# Substitutions in a minibinder against a DUF5675 protein

The target is a bacterial DUF5675 domain-containing protein.

Target sequence: MTELRLIRTYHPDGTNGVLQHDGKPICQTIELPWRNNRRMISCIPEGRYRLIRREHFKHGDQLAVSGVPGREAILIHPANFALSELQGCIAPVTKVIAPGKGVFSRVALERLKDIAYPALEAGEEVWLTIVQEGVL

Starting binder: DNADIKKVFSLVEQGRIEELIAFLLAIGSKKFYRRFKEAAKKYTGFKSPDDVQDLINFFDILISQ

Backbone model:
Amino acid sequence: MTELRLIRTYHPDGTNGVLQHDGKPICQTIELPWRNNRRMISCIPEGRYRLIRREHFKHGDQLAVSGVPGREAILIHPANFALSELQGCIAPVTKVIAPGKGVFSRVALERLKDIAYPALEAGEEVWLTIVQEGVL
Amino acid sequence: DNADIKKVFSLVEQGRIEELIAFLLAIGSKKFYRRFKEAAKKYTGFKSPDDVQDLINFFDILISQ
Repeated sequence: MTELRLIRTYHPDGTNGVLQHDGKPICQTIELPWRNNRRMISCIPEGRYRLIRREHFKHGDQLAVSGVPGREAILIHPANFALSELQGCIAPVTKVIAPGKGVFSRVALERLKDIAYPALEAGEEVWLTIVQEGVL
Repeated sequence: DNADIKKVFSLVEQGRIEELIAFLLAIGSKKFYRRFKEAAKKYTGFKSPDDVQDLINFFDILISQ
């Protein structure tokens, strides 16, 4: 079993995070602001979610967040600007520059896939736990 | 100057992305960005078009602050 932790910090213009494996940062993240889990405008709720790999005949391998209440098709995919590019998905980034804005997102996604895909191919479950920074 | 642009290209080629980010944050300006964009059009050492676009997106964020 592979456990990933996403530690969020909420801002009005976006949600930033640090994605960890074994207590070590893999990359950072950007997401939409929290808007009560409303479709199209909110990041997803804090919680523990299973990650699954989906093959797309045209777009290749995709990493999806399963079982999100009230949401569909929540992916982990590249983006640099949360407000204009995300509708609930999570974008890994190499570095957050400002709330909801980050750089080198494709590089960060490959770093995450280098951990998640070997585990999934070995038949392991991969879990993502999303928490707020500073909450016990 | 040309040495700084060459350093950017070198760091991209080596995949030293964190060092690249730190360097650009330290020296970035509208003038440097403009010169970089012109130089990047002529540069053939990029491994992927995504590398160029990632740099352009970075500068767009920095300048729009």

All structures and binding effects here are computed rather than measured, and may be mistaken.

## F58A and Q65Y

Does the binder lose affinity with F58A and Q65Y? No, it gains a great deal of predicted affinity. In binder helix 4, A58 meets target V103 and F104 as the phenylalanine did. At the binder's tip, Y65 rests against target I97 and A98, where glutamine only grazed A98.

Binder I61 now reaches target V103, and binder L62 reaches target I97, so removing the ring may let the helix settle. Either substitution could supply the gain. This variant becomes the parent, the design on which further substitutions are made and judged.

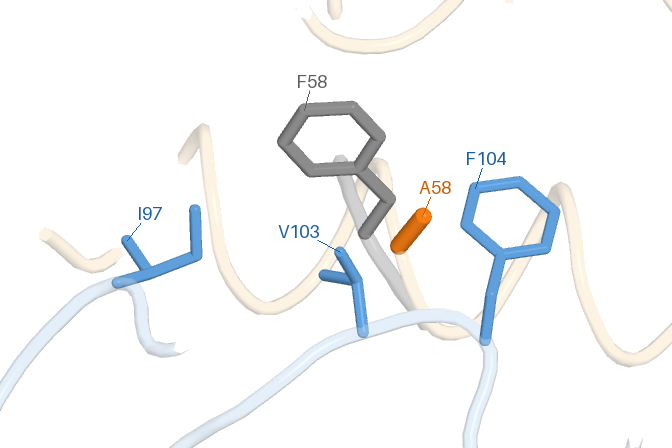
F58A beside target I97, V103 and F104, with the old side chain gray, the new one orange and target residues blue. Each close-up shows one of several predicted models, with close polar atoms joined by dashes; only those that persist from model to model count as bonds in the text.

## I17V and D54L

Do I17V and D54L leave affinity intact? No, predicted affinity drops sharply, and the variant has no reliable placement on the target. In the parent, I17 in helix 2 touches target F104 and V107, while D54 in helix 4 touches target F104 and forms a salt bridge with R106. Valine has less reach and leucine has no charge, so both may contribute.

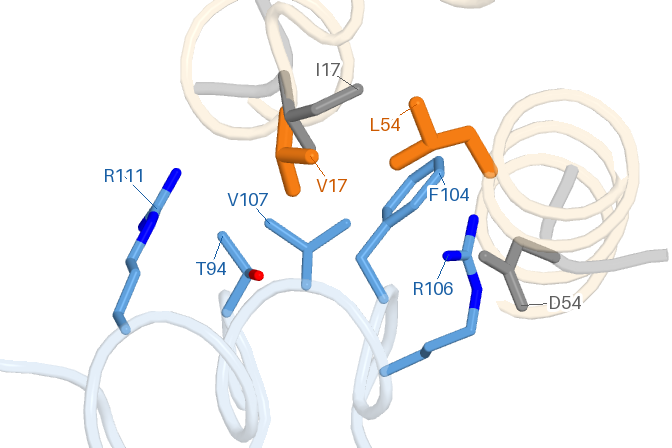
D54L and I17V overlaid on the parent's pose, near target F104, R106 and V107.

## D54V and N57D

What's the likely effect of D54V and N57D? Likely a large loss in binding, with no dependable bound structure. Valine cannot keep the salt bridge from binder D54 to target R106. N57D adds a negative charge where helix 4 only skims target N80, and the two effects cannot be separated.

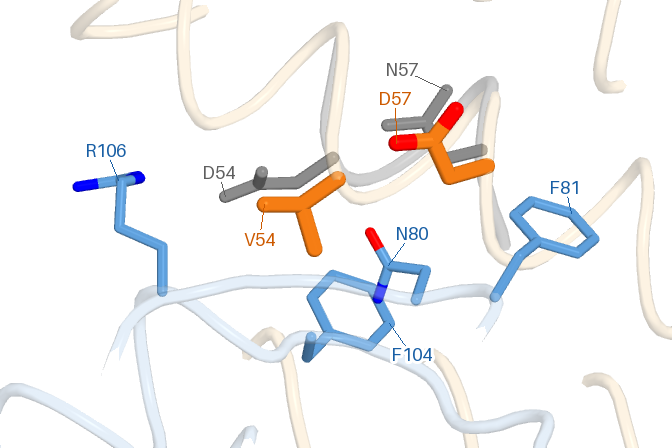
D54V and N57D overlaid on the parent's pose, near target N80, F81, F104 and R106.

## E18P and I61V

Does the variant with E18P and I61V lose affinity? Yes, the predicted loss is large, and its placement is uncertain. The parent's E18 touches target T94 and pairs with R111, while its I61 lies against target N80, F81, I97 and V103. Proline removes the charge and may distort helix 2, and valine trims a methyl group from helix 4.

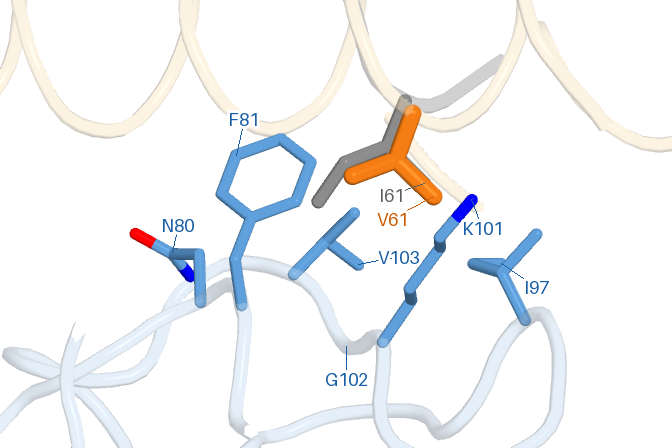
I61V overlaid on the parent's pose, among target N80, F81, I97 and V103.

## A58F and I61Y

Do A58F and I61Y leave affinity intact? No, computed affinity falls steeply, and no convincing complex emerges. The parent's A58 and I61 both face target V103 from helix 4, and two aromatic rings may crowd that patch.

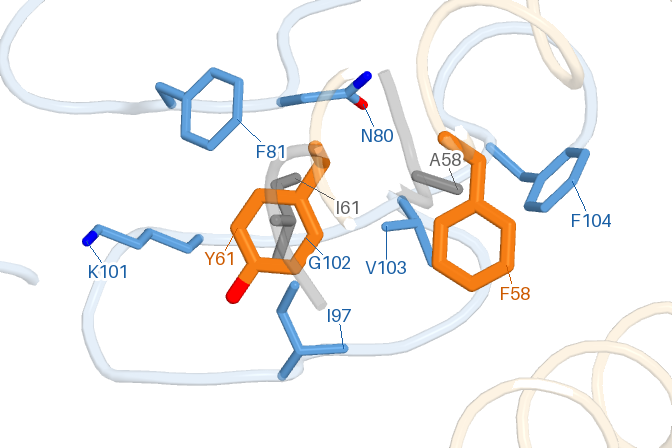
I61Y and A58F near target F81, I97, V103 and F104.

## I61V

What's the likely effect of I61V alone? Likely a large gain in binding. Binder V61 keeps isoleucine's contacts with target N80, F81, I97 and V103 and adds K101 and G102. Binder D54 and D60 also come to rest against target R106 and F81, respectively, suggesting that the smaller side chain seats helix 4 more snugly.

This variant becomes the parent. It also points to E18P as the cause of the earlier loss when the two were paired.

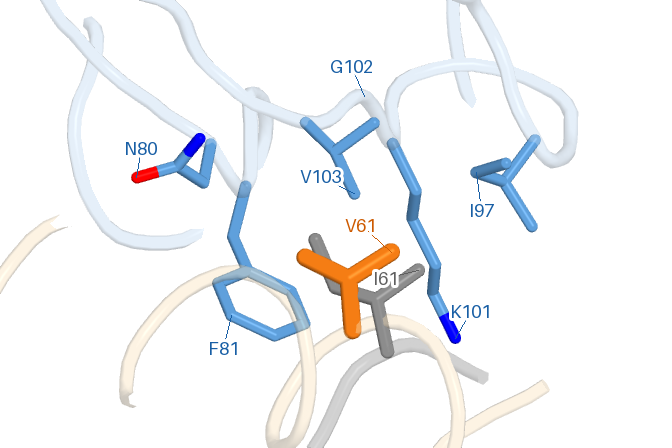
I61V among target N80, F81, I97, K101, G102 and V103.

## N57D and D60E

Do N57D and D60E cost the binder affinity? Yes, predicted affinity is lost. In helix 4, D57 gives up asparagine's hydrogen bond to target N80, and E60 only brushes target F81, which the aspartate leaned on. Unlike asparagine, a charged aspartate side chain cannot donate a hydrogen bond, which may explain part of the loss.

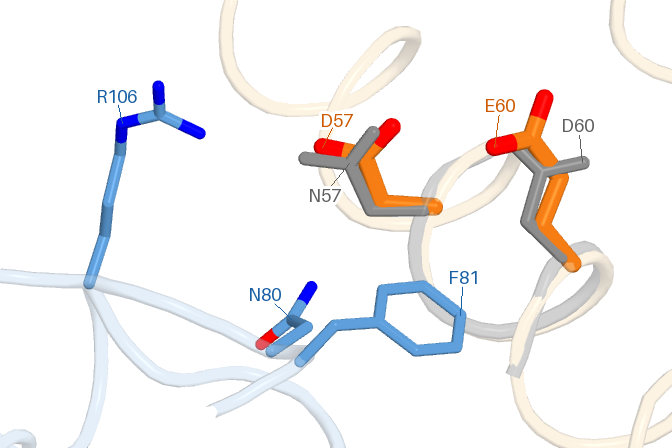
D60E and N57D near target N80, F81 and R106.

## F36M and Y65L

Do F36M and Y65L leave affinity unchanged? No, predicted affinity actually increases, and this variant becomes the parent. Position 36 in helix 3 has no lasting target contact with either side chain. Binder L65 keeps tyrosine's hydrophobic contact with target I97 but lets go of A98.

Nearby, binder L25 reaches target I97, while binder V61 leaves target N80 and K101. Target R106 switches its salt bridge from binder D54 to D50 and also meets binder Q53. Neither substitution can take the credit alone.

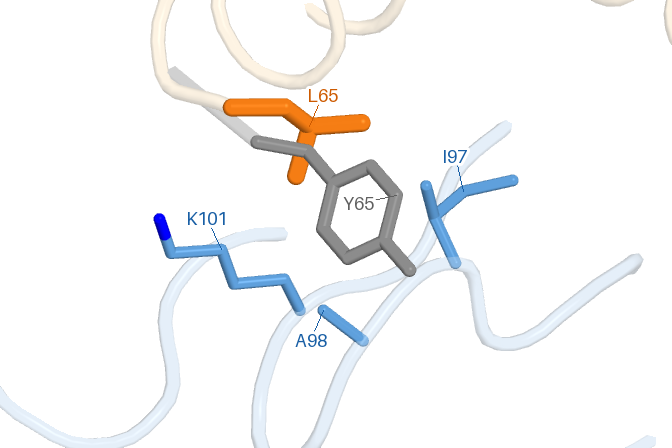
Y65L beside target I97, A98 and K101.

## V52K and F59M

What's the likely effect of V52K and F59M? Likely a gain in binding, so both pass into the parent. Neither helix 4 position holds a stable contact with the target before or after, and the contacts do not explain the gain.

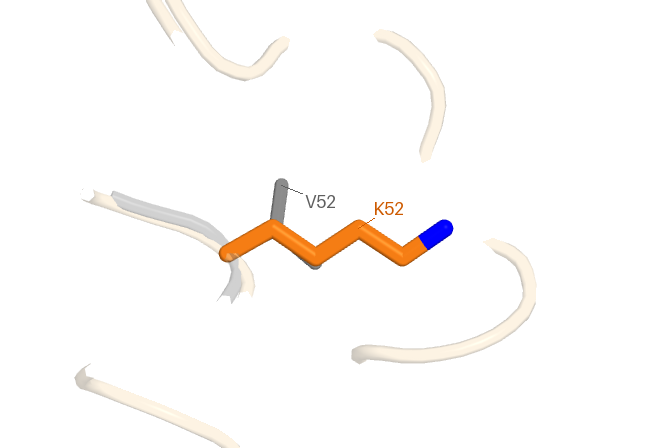
V52K, with no target residue close enough to draw.

## S64T

Does the S64T variant lose affinity? No, predicted affinity is about the same, and the parent keeps serine. Near the end of helix 4, both side chains touch target F81 and hydrogen-bond to K101, presumably through the hydroxyl that each carries. An added contact between binder L62 and target I97 brings no clear benefit.

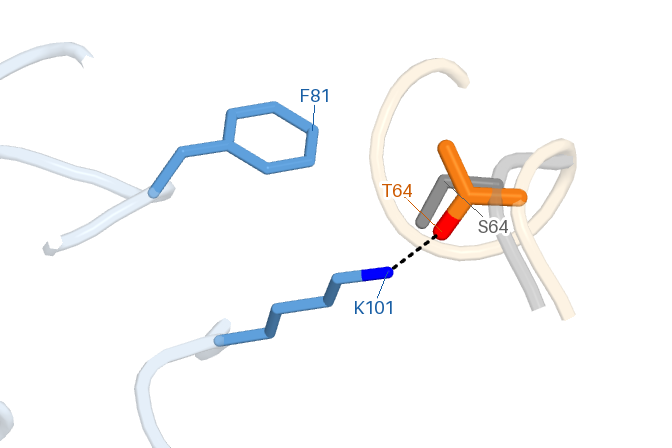
S64T beside target F81 and K101.

## I17V and L20Y

Do I17V and L20Y leave affinity intact? No, modelled affinity drops sharply. In helix 2, V17 retains target F104 and V107 but loses T94, while Y20 meets target F104 as leucine did.

Helix 4 contacts change too: target R106 trades binder D50 and Q53 for salt bridges with D51 and D54, and binder D54 loses its hydrogen bond to the backbone of target S105. Reshaping the hydrophobic cluster around target F104 may shift the whole binder.

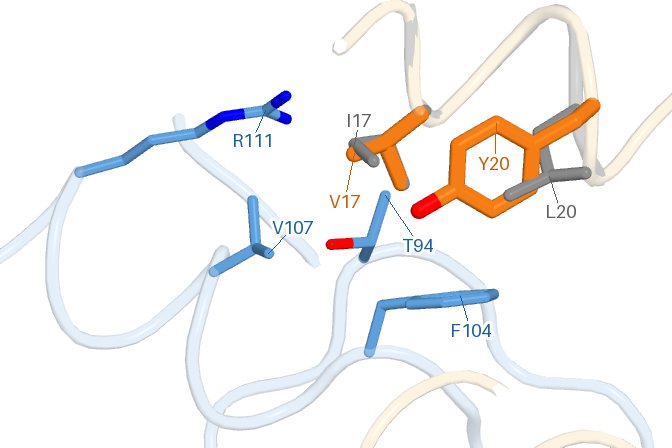
I17V and L20Y near target T94, F104, V107 and R111.

## V61W and L62Y

What's the likely effect of V61W and L62Y? Likely a large loss in binding. In helix 4, W61 keeps valine's partners, adds target K101 and hydrogen-bonds to the backbone of target N80 and G102. Binder Y62 presses on target I97, which leucine hardly reached.

However, binder E18, I21 and Q53 lose their packing against target T94, V103 and R106, respectively. The large rings may win local contacts by prying other parts of the interface apart.

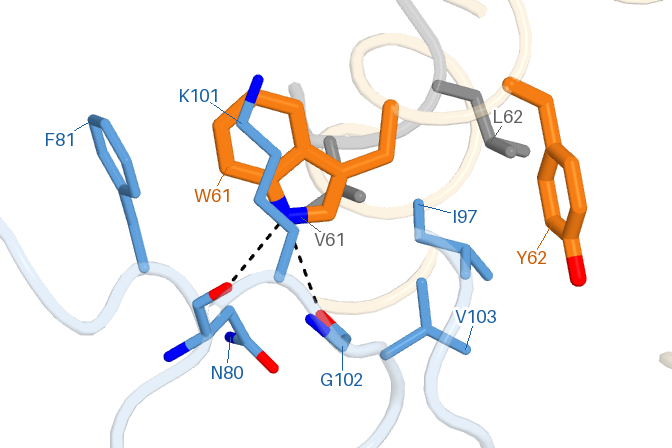
V61W and L62Y among target N80, F81, I97, K101, G102 and V103.

## I21T and D50L

Does the variant with I21T and D50L lose affinity? No, predicted affinity is roughly preserved, and the parent stays. In helix 2, the smaller, polar T21 keeps target K95 but loses T94, V103 and F104. In helix 4, L50 exchanges the salt bridge to target R106 for hydrophobic contact with F104 and V107, and binder D51 takes over the bridge. Gains and losses may cancel.

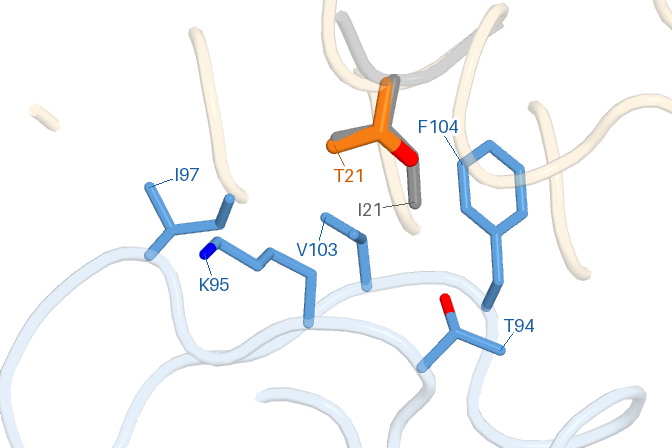
I21T near target T94, K95, V103 and F104.

## I17S and V61F

Do I17S and V61F leave affinity intact? No, expected affinity falls far, and the binder cannot be placed reliably. Serine probably cannot fill the space that binder I17 occupies against target T94, F104 and V107. Phenylalanine may overfill the site of binder V61 among target F81, I97 and V103.

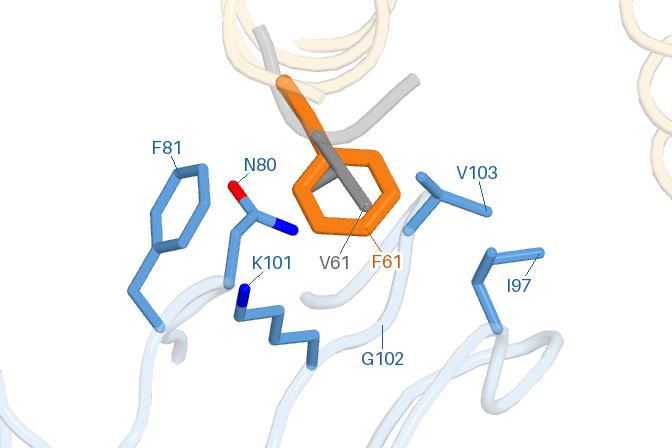
V61F overlaid on the parent's pose, near target F81, I97 and V103.

## L20V and Q53G

What's the likely effect of L20V and Q53G? Likely no real change, so neither is kept. In helix 2, valine still reaches target F104 as leucine did. In helix 4, glycine gives up most of glutamine's contact with target R106, suggesting that this contact is dispensable.

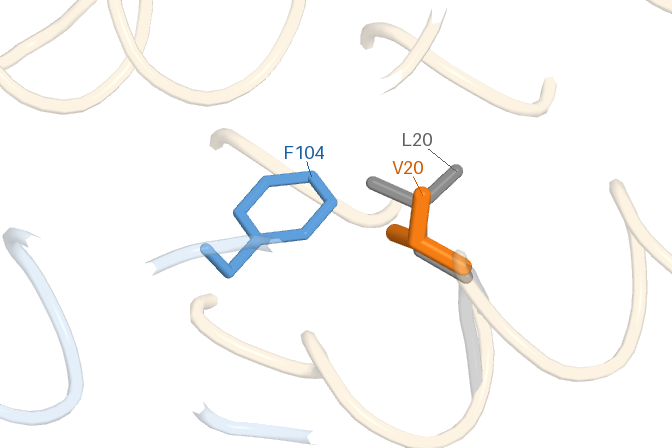
L20V beside target F104.

## D50G and S64Q

Do D50G and S64Q cost affinity? No, computed affinity is essentially preserved, and the parent stands. Binder G50 loses the salt bridge to target R106, while binder Q64 still touches target F81 but loses the hydrogen bond to K101. These polar links at the ends of helix 4 may add little because water competes for them.

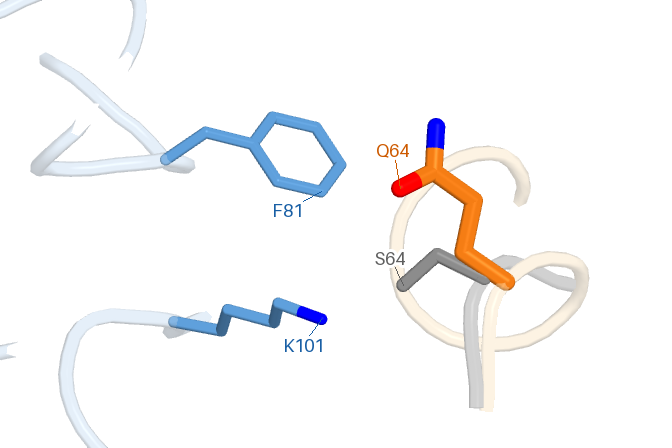
S64Q beside target F81 and K101.

## F36M, V52K, F58A, F59M, I61V and Q65L together

The best design carries these substitutions and is predicted to bind far better than the start, with a confidently modelled interface.

Final binder: DNADIKKVFSLVEQGRIEELIAFLLAIGSKKFYRRMKEAAKKYTGFKSPDDKQDLINAMDVLISL

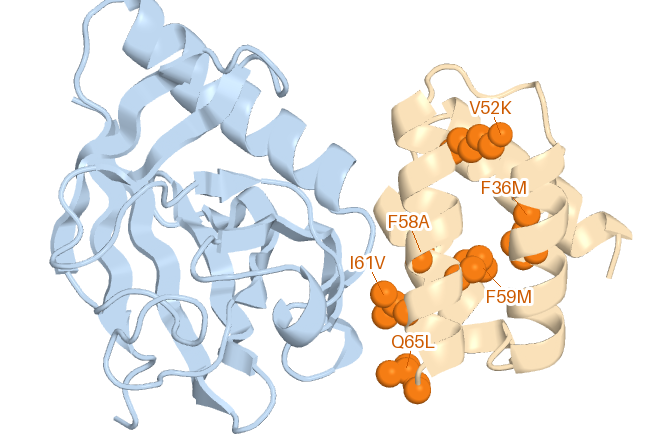
The whole final complex, with the target pale blue, the binder pale orange and side chains that differ from the start as orange spheres.

The predictions favor a close hydrophobic fit over target F81, I97, V103 and F104. Binder helix 4 does best with compact side chains: valine at 61, whose benefit is seen alone, and alanine at 58, seen only with a partner substitution. Helix 2 supplies aliphatic contacts through I17, L20, I21 and L25, with some tolerance at 20 and 21, and binder L65 covers target I97.

Among the binder's polar residues, the predictions favor keeping D54, which hydrogen-bonds to the backbone of target S105, R106 and V107, and N57, which hydrogen-bonds to target N80. Binder E18 pairs with target R111, while binder positions 50, 53 and 64 are more forgiving. On the evidence of paired substitutions, the changes to avoid are aromatic rings at 58 or 61, tyrosine at 20, shorter side chains at 17, proline at 18, hydrophobic residues at 54 and aspartate at 57.